Learning what makes an antibody a better binder of Holliday junction resolvase

Target, Holliday junction resolvase: MIYQKIVINLEPKAQSRPRFARCGRGVVAYEKKEMRVWRAKCSELIEEAFRAEELMEGPLKIDVTFYILPPKYISSKKKLKEKLEAEEIFCDKKPDVDNYLKALLDSMTGVIFKDDGQVVECRARKLYSLKPRIEFEIKEMLDND

Starting antibody (H: is the heavy chain, L: the light chain, each numbered sequentially): VH: EVQLVQSGPELKKPGASVKVSCKASGYKPKNLLINWVRQAPGQGLEWMGWIYDKHDVTTYADDFKGRFVFSLDTSVSTAYLQISSLKAEDTAVYYCERRYRFANWGQGTLVTVSS VL: DIQVTQSPSSLSASVGDRVTITCITSTDTPGYLNWYQQKPGKVPKLLISGAYNLYPGVPSRFSGSGSGTDFTLTISSLQPEDVATYYCLQTYMELNTFGQGTKVEIK

In silico complex, binder last:
């Protein structure tokens, strides 16, 4: 089954590196509250947009665009205004696209699908936009698609 | 359909504690995301905060930091609101609610605090 | 902390009238506003999510509009069963805030 493009009006956030704290004689990895809050909000917004009763089963294909708010050295240039408004400027700076994707897939787990291992095909890109958001399409891969 | 079934009404004295339960039943989502809402008699709705086990998030609105504690027991699909050191102004109906995909409200739990 | 101002606090209108209820947030919350209906003696229910999205089963006479800080719930033709108190809820990020409510009555 194919769902049409889903828009999540939330500024993209890349998965942050874990932090470490002492726990007795060992070390435990932990995560900042800001990252957890972002994923929780992302999951909530996905539920608003993706109201299917059941989790998607089987192999999945996902296509994602992350729209990143541009830095001032891009947004202040008149030469780039038209391309920026057309959302035609790639974001080729850190954070990496795979870290954005990791945070999104984690937000989808238990909401759209059971396990991100079900994603057998994935396309993702980062673009600058004055309207930061996440757009994605997801499709069930049936009958050897 | 997910139903949220809350525990029954409570009559308490000032200084006591109460624990309100909210059990999700029916069609069962994997992760519990529960908002708590208070409505004092004749008053409007107040958002108290939320708890979401999947992302380990618990957030309290400023007026509810301290004596109000949210918890979850996912093994029985139940959320809890505990109020300690009860005051007369805690008299209200307390609702649990879930939004969007399985939007529903519990029936409410009247907590009455009087001498 | 995002403040929410809902107006009017009450209104009275005739059956068939167009009714509008407004919520203003202290900070931009584009698409981050829900509308709820609470009939007398009943639990609240969600009418509109994301400022614009009519929840399934809600009559089409209800609609939401607005952006930025200004949001409106419209009932295009008031019906007797619409007697209720209506609340907006800003849902931006971690903290949410209800408006104080608007009591709608029939003349």
């Amino acid at each position: 089954m194919i769902y049409q493009k889903i828009v999540i009006n939330l500024e993209p956030k890349a998965q942050s590196r874990p932090r470490f704290a002492r726990c007795g004689r060992g070390v435990v990895a932990y995560e900042k509250k800001e990252m957890r809050v972002w994923r929780a909000k992302c999951s909530e917004l996905i539920e608003e947009a993706f109201r299917a009763e059941e989790l998607m089963e089987g192999p999945l294909k996902i296509d994602v665009t992350f729209y990143i708010l541009p830095p001032k050295y891009i947004s202040s240039k008149k030469k780039l205004k038209e391309k920026l408004e057309a959302e035609e400027i790639f974001c080729d700076k850190k954070p990496d696209v795979d870290n954005y994707l990791k945070a999104l897939l984690d937000s989808m787990t238990g909401v759209i699908f059971k396990d991100d291992g079900q994603v057998v095909e994935c396309r993702a890109r980062k673009l600058y936009s004055l309207k930061p958001r996440i757009e994605f399409e997801i499709k069930e891969m049936l009958d050897n698609d | 359909e997910v139903q949220l079934v809350q525990s029954g009404p409570e009559l308490k004295k000032p200084g006591a504690s109460v624990k309100v339960s909210c059990k999700a039943s029916g069609y069962k989502p994997k992760n519990l995301l529960i908002n708590w809402v208070r409505q004092a008699p004749g008053q409007g709705l107040e958002w108290m905060g939320w708890i979401y086990d999947k992302h380990d998030v618990t957030t309290y609105a400023d007026d509810f930091k301290g004596r109000f504690v949210f918890s979850l027991d996912t093994s029985v699909s139940t959320a809890y609101l505990q109020i300690s050191s009860l005051k007369a102004e805690d008299t209200a109906v307390y609702y649990c609610e879930r939004r969007y995909r399985f939007a529903n409200w519990g029936q409410g739990t009247l907590v009455t605090v009087s001498s | 902390d995002i403040q929410v101002t809902q107006s009017p606090s009450s209104l009275s209108a005739s059956v068939g009238d167009r009714v509008t209820i407004t919520c203003i947030t202290s900070t931009d919350t584009p698409g981050y506003l829900n509308w709820y209906q609470q009939k007398p003696g009943k639990v609240p229910k969600l009418l509109i999510s994301g400022a614009y999205n009519l929840y399934p089963g809600v009559p089409s006479r209800f609609s939401g509009s607005g952006s930025g800080t200004d949001f409106t719930l419209t009932i295009s033709s008031l019906q007797p069963e619409d007697v209720a108190t209506y609340y907006c809820l800003q849902t931006y990020m971690e903290l949410n805030t209800f408006g104080q409510g608007t009591k709608v009555e029939i003349k």

All structures and binding outcomes here are computed from predicted interfaces; none has been measured.

Where does the H:H55F variant land relative to the baseline, which for now is the starting antibody? H:H55 sits in CDR-H2. Its side chain hydrogen-bonds to the target's S43 and to the backbone of the target's R39, and it packs against R39 and A40.

Prediction: below it. H:F55 still packs on R39 and A40, and its backbone now bonds to R36, but the side-chain hydrogen bonds are gone. The whole pose also shifts, and H:R99 loses its salt bridge with the target's E44. A likely reason is that phenylalanine is nonpolar and cannot replace histidine's hydrogen bonds. The baseline stays as it was.

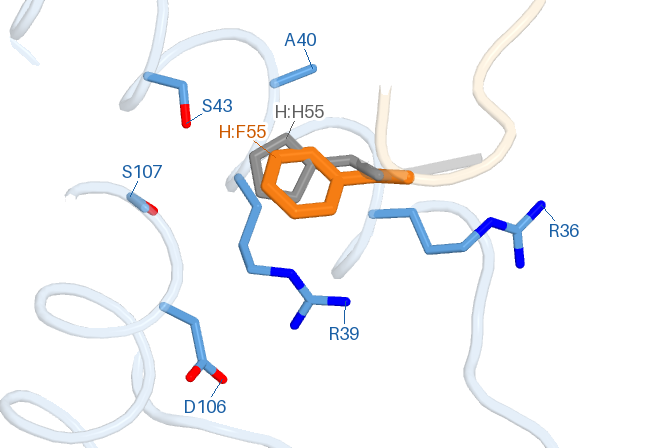
H:H55F beside the target's R36, R39, A40, S43, D106 and S107, with the old side chain gray, the new one orange and the target blue. Here and below, any dashes link polar atoms that lie close in one sampled model; a bond that most other predictions lack is treated as absent in the text.

Is H:L33R + H:H55F + H:Y100S + H:R101Y a better binder than the baseline? H:L33, in CDR-H1, only grazes the target's E44. H:H55 makes the contacts just described. In CDR-H3, H:Y100 packs on E44 and E48, while H:R101 packs on E47 and R51 and its side chain bonds to the backbone of A52 and V111.

Prediction: yes, it is the better binder. H:R33 forms salt bridges with E44 and E47. H:F55 now packs on S43 and D106 as well as R39 and A40. H:S100 packs on E47, and H:Y101 packs on F50 and R51, hydrogen-bonds to R51 and pairs backbone to backbone with E47. The new positive charge between two glutamates probably helps, though the four swaps came together and none can claim the gain alone. This design becomes the baseline.

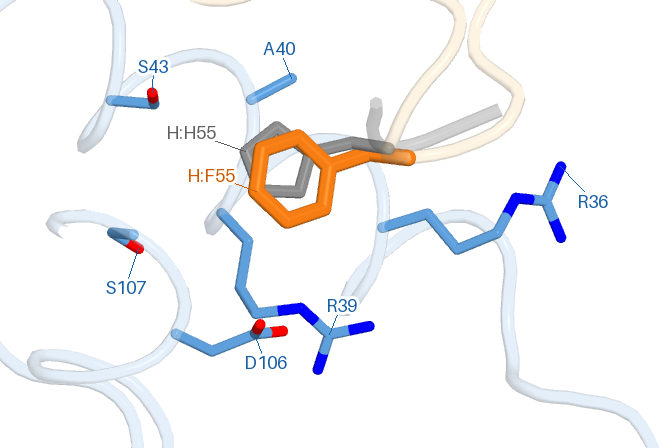
H:H55F as it appears in the four-swap design, near the target's R36, R39, A40, S43, D106 and S107.

Would L:T91Q + L:M93L strengthen how the binder grips the target? Both positions are in CDR-L3. The backbone of L:T91 hydrogen-bonds to the target's K41, and the side chain of L:M93 packs on that same lysine.

Prediction: no, it weakens the grip. L:Q91 keeps the backbone bond to K41, but L:L93 has no lasting contact with the target. Leucine is shorter than methionine, so it may not reach as far along the lysine. With two swaps made at once, the blame cannot yet be assigned. The baseline is unchanged.

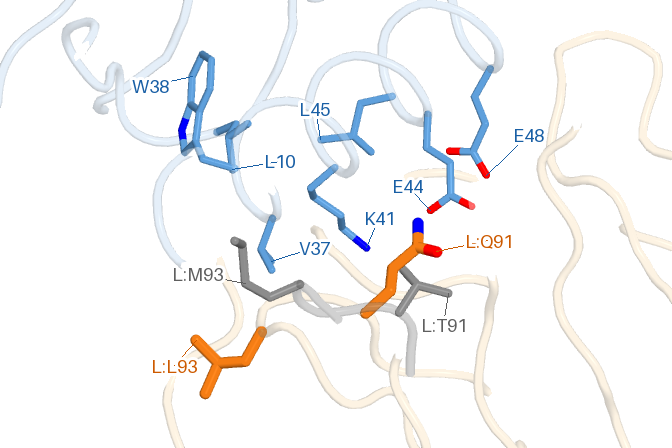
L:T91Q and L:M93L near the target's L10, V37, W38, K41, E44, L45 and E48.

Could H:R33N + H:F102E raise the binder's affinity for the target? H:R33 in CDR-H1 packs on E44 and bridges E44 and E47. H:F102 in CDR-H3 packs on the target's E53.

Prediction: no, it likely reduces binding. H:N33 manages a hydrogen bond to E44, while H:E102 makes no steady contact. The salt bridge from H:R99 to E44 disappears too. The pair removes a positive charge and adds a negative one facing a glutamate-rich surface, which plausibly explains the drop, but the share owed to each swap is unknown. The baseline holds.

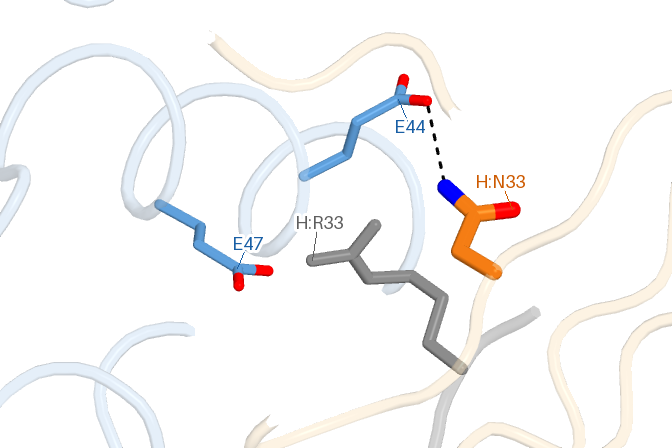
H:R33N beside the target's E44 and E47.

Could L:Y92G cost the binder some of its grip? L:Y92 is in CDR-L3, next to L:T91, and has no steady contact with the target in this baseline.

Prediction: no, the grip stays about as before. The backbone bond to the target's K41 passes from L:T91 to L:G92, and a few contacts appear elsewhere, such as L:P30 packing on L10. Since the tyrosine side chain was touching nothing here, removing it probably had little to take away. The swap is not carried forward.

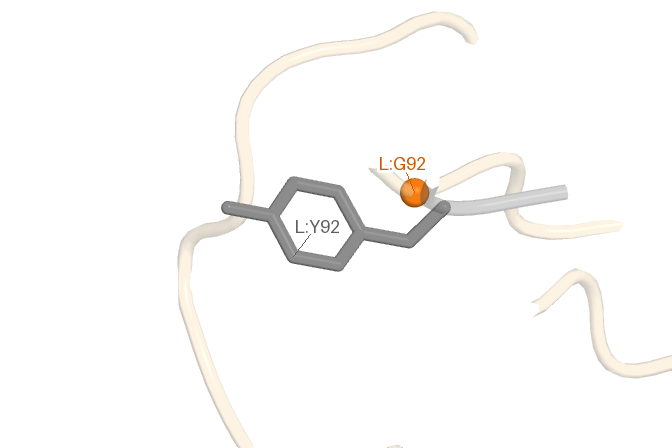
L:Y92G in CDR-L3, with no target residue close enough to be drawn.

Where does H:K54L + H:F55D land relative to the baseline? These neighbors sit in CDR-H2. The side chain of H:K54 bonds to the backbone of the target's D106 and T109. H:F55 packs on R39, A40, S43 and D106, and its backbone bonds to R36.

Prediction: far below it. H:L54 only brushes T109. H:D55 gains a salt bridge with R39 but loses the broad packing, and the salt bridge between H:R33 and E44 is lost as well. Leucine cannot hydrogen-bond through its side chain, and aspartate is small and charged where a large ring had been, so one new salt bridge seems poor compensation. The two effects are not separated. The baseline stays.

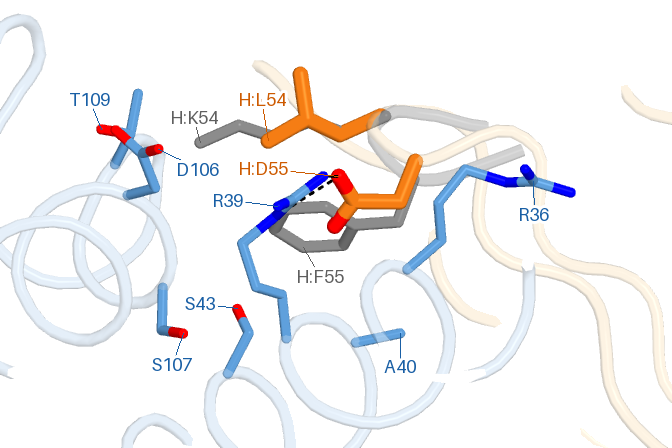
H:K54L and H:F55D near the target's R36, R39, A40, S43, D106, S107 and T109.

Is L:M93L on its own a better binder than the baseline? This is one half of the earlier light-chain pair. L:M93 still packs on the target's K41.

Prediction: no, it is a poorer binder. L:L93 barely meets K41. The swap is unfavorable here even without L:T91Q, and the likeliest reason is again leucine's shorter reach. The baseline keeps its methionine.

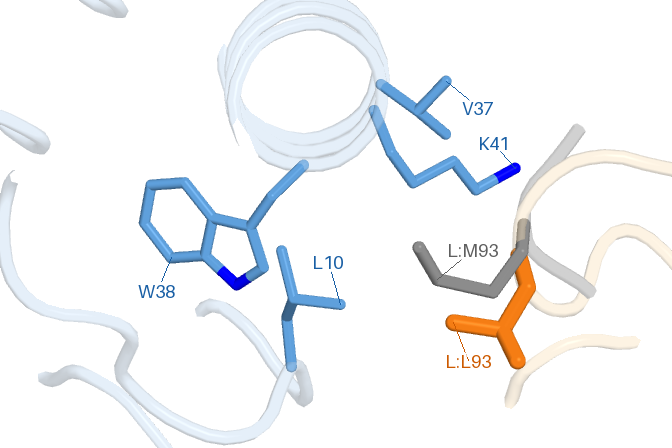
L:M93L near the target's L10, V37, W38 and K41.

Would H:R33K + H:Y101N strengthen the grip? H:R33 bridges E44 and E47. H:Y101 in CDR-H3 packs on F50 and R51, hydrogen-bonds to R51 and pairs with the backbone of E47.

Prediction: no, it weakens the grip severely. The model cannot place this variant on the target with any confidence, so there are no reliable new contacts to read. Lysine keeps the positive charge, whereas asparagine gives up the aromatic ring, so the loss of the ring may matter, but the pair leaves this open. The baseline is unchanged.

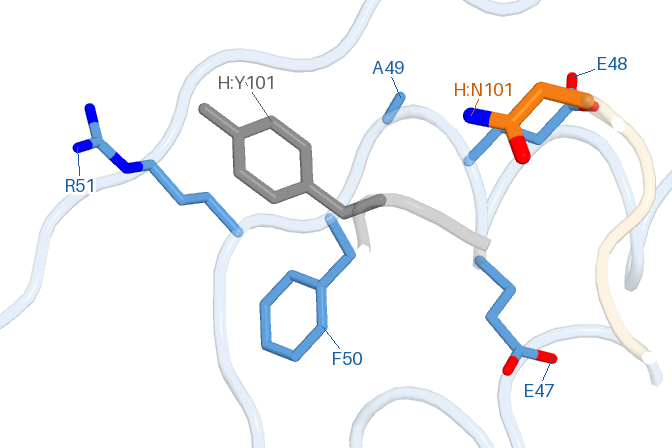
H:Y101N laid onto the earlier design's pose, near the target's E47, E48, A49, F50 and R51.

Could H:Y27N raise the binder's affinity? H:Y27 lies in CDR-H1 and touches the target's E53 only lightly.

Prediction: no, it likely reduces binding. H:N27 has no steady contact, and there are losses farther away: H:R33 no longer bridges E44, H:F55 no longer packs on S43, and H:R99 no longer packs on E48. Direct contact explains little of this. Perhaps the large aromatic ring helps hold the loop in shape, which a small polar side chain would not do. The tyrosine stays.

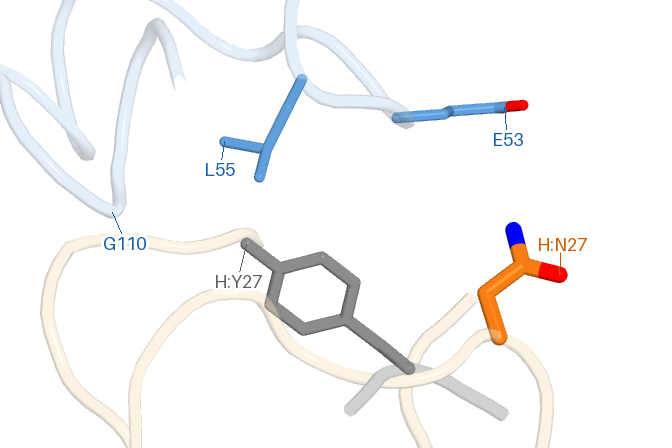
H:Y27N near the target's E53, L55 and G110.

Could H:R99L cost the binder some of its grip? H:R99, in CDR-H3, forms a salt bridge with the target's E44 and packs on E44 and E48, although it also sits near the positively charged K41.

Prediction: yes, the grip loosens greatly. H:L99 scarcely meets E44 and E48, and H:Y101 loses its backbone pairing with E47. An uncharged leucine cannot form a salt bridge with a glutamate, which is probably the main cost. The arginine stays in the baseline.

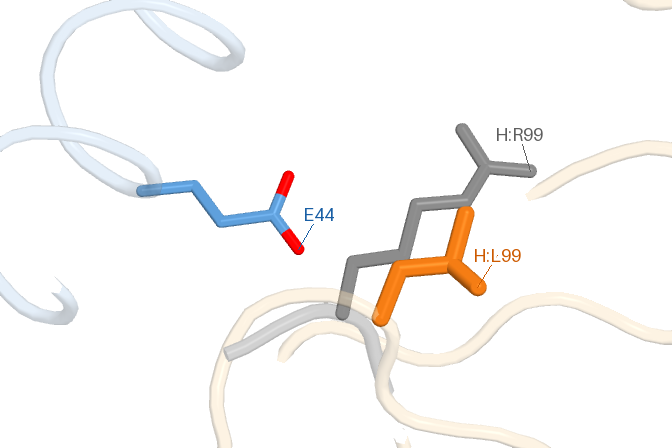
H:R99L near the target's E44, with the old binder laid onto the new pose.

Where does H:R99K land relative to the baseline? The position is the same, but this time the replacement is also positively charged.

Prediction: far below it. H:K99 packs on E44, yet no salt bridge forms and the contact with E48 is gone. H:R33 also loses its bridge to E44. Positive charge alone therefore seems insufficient; arginine's larger, flatter charged group may suit this spot better. The baseline stays.

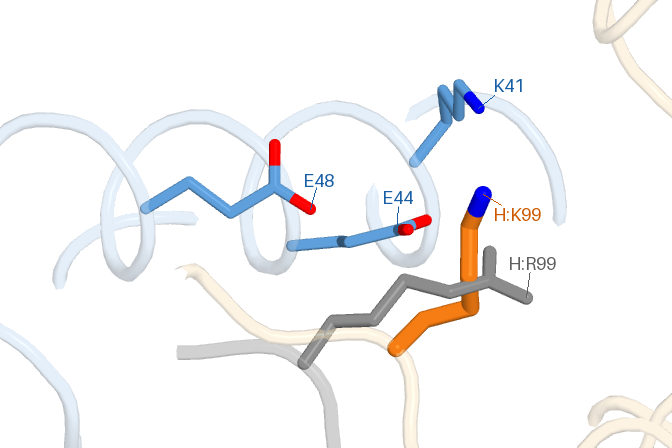
H:R99K near the target's K41, E44 and E48.

Is H:P29K + L:M93L a better binder than the baseline? H:P29 in CDR-H1 has no steady contact with the target. L:M93 packs on K41.

Prediction: yes, it is the better binder. H:K29 forms a salt bridge with the target's E47, and the backbone of L:L93 now bonds to K41. H:R98 also gains a salt bridge with E53. Because L:M93L alone was predicted to be worse on this same baseline, the gain probably depends on H:K29, whose positive charge suits the acidic surface, though H:P29K has not been tried by itself. Both swaps enter the baseline.

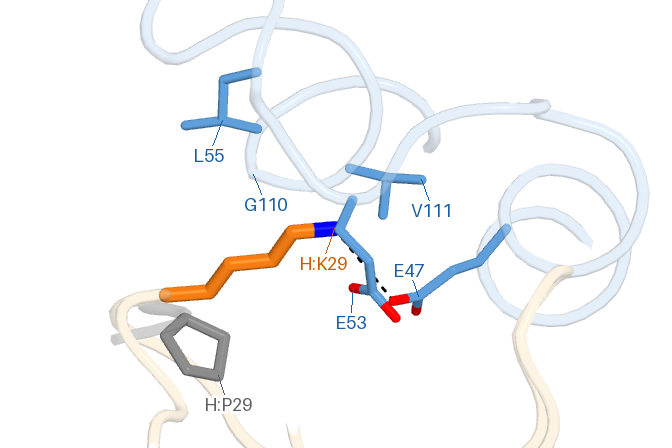
H:P29K near the target's E47, E53, L55, G110 and V111.

Would H:Y101R strengthen the grip? In the current baseline H:Y101 packs on the target's R51 and pairs backbone to backbone with E47.

Prediction: no, it weakens the grip greatly. H:R101 keeps the pairing with E47, still packs on R51 and even adds a side-chain bond to R51's backbone. What it also brings is a positive charge beside a positive arginine, and that repulsion is a plausible cause. The tyrosine remains.

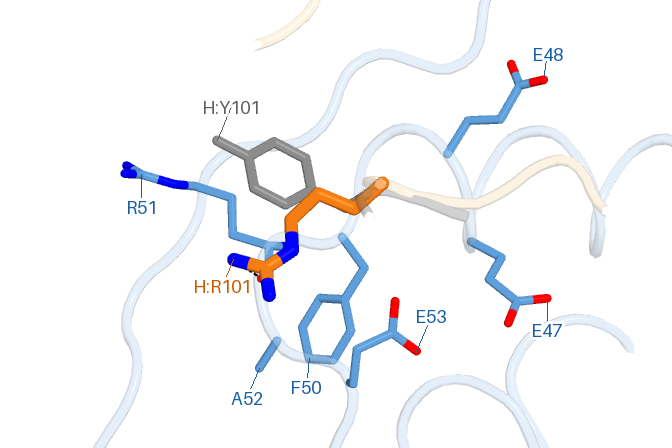
H:Y101R near the target's E47, E48, F50, R51, A52 and E53.

Could H:Y52N + H:R99V raise the binder's affinity? H:Y52 in CDR-H2 packs on A40 and S43 and hydrogen-bonds to S43. H:R99 bridges E44 and packs on E44 and E48.

Prediction: no, it likely reduces binding by a wide margin. H:N52 has no steady contact, H:V99 only packs on E44, and H:R33 loses its bridge to E44. Both replacements are smaller, and valine has no charge to offer the glutamate. That matches the other losses at H:99, but the part played by H:Y52N is unresolved. The baseline stays.

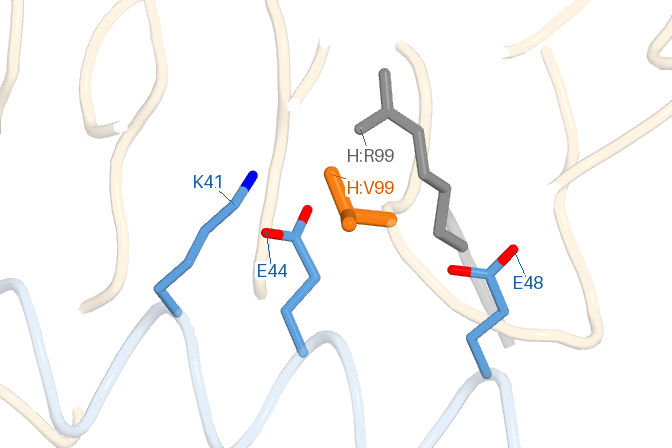
H:R99V near the target's K41, E44 and E48.

Could H:K30T cost the binder some of its grip? H:K30 is in CDR-H1, beside H:K29, and has no steady contact with the target.

Prediction: no, the grip tightens. H:T30 pairs backbone to backbone with the target's G110. Nearby, H:K28 packs on E53 and the side chain of H:N31 bonds to the backbone of T109, although H:R98 gives up its bridge to E53. Threonine's smaller side chain may let the loop sit closer. The swap is carried forward.

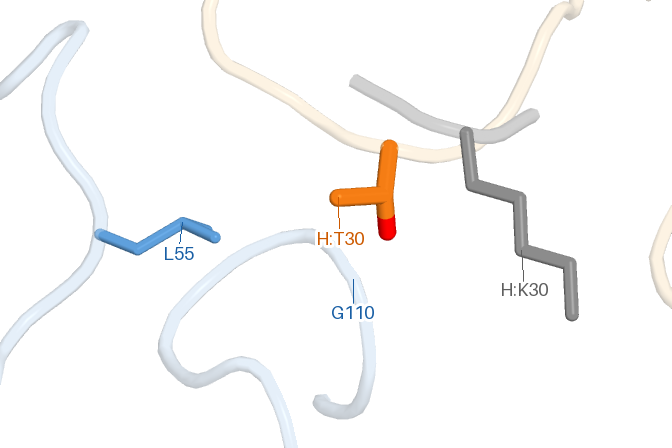
H:K30T near the target's L55 and G110.

That makes the H:K30T design the overall best, predicted to be far better than the starting antibody. It carries H:P29K, H:K30T, H:L33R, H:H55F, H:Y100S, H:R101Y and L:M93L.

Best design: VH: EVQLVQSGPELKKPGASVKVSCKASGYKKTNLRINWVRQAPGQGLEWMGWIYDKFDVTTYADDFKGRFVFSLDTSVSTAYLQISSLKAEDTAVYYCERRSYFANWGQGTLVTVSS VL: DIQVTQSPSSLSASVGDRVTITCITSTDTPGYLNWYQQKPGKVPKLLISGAYNLYPGVPSRFSGSGSGTDFTLTISSLQPEDVATYYCLQTYLELNTFGQGTKVEIK

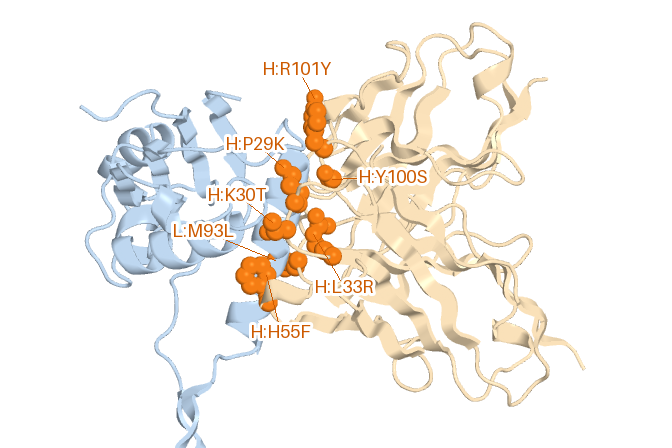
The whole final complex, target pale blue and binder pale orange, with side chains that differ from the start shown as orange spheres.

What does this target want from a binder? Above all, the predictions favor well-placed positive charge against its glutamates. H:99 is the clearest case: arginine is strongly preferred, and leucine and even lysine fail there on their own. H:33 also seems to want arginine, and H:29 lysine, though the evidence for both comes from combined swaps.

At H:101 the predictions favor tyrosine. Arginine, next to the target's R51, is clearly worse, and asparagine failed only in company with another swap. At H:55 a large aromatic ring works in the best design, packing on R39, A40, S43 and D106, but it did not help the starting antibody by itself. An aspartate there, paired with the loss of H:K54, did badly. H:K54 is best left able to hydrogen-bond, and H:Y27 is worth keeping even though it hardly meets the target.

At H:30, a small threonine is favored over lysine, so adding positive charge everywhere is not the lesson. The light chain plays a supporting part, mainly through K41, K33 and N9. Leucine at L:93 is acceptable alongside H:K29 but was unfavorable without it, and L:Y92 could be trimmed to glycine at little cost in an earlier baseline. What to avoid, then, is removing the arginine at H:99, placing negative charge near the glutamates, and judging a swap without regard to the design around it.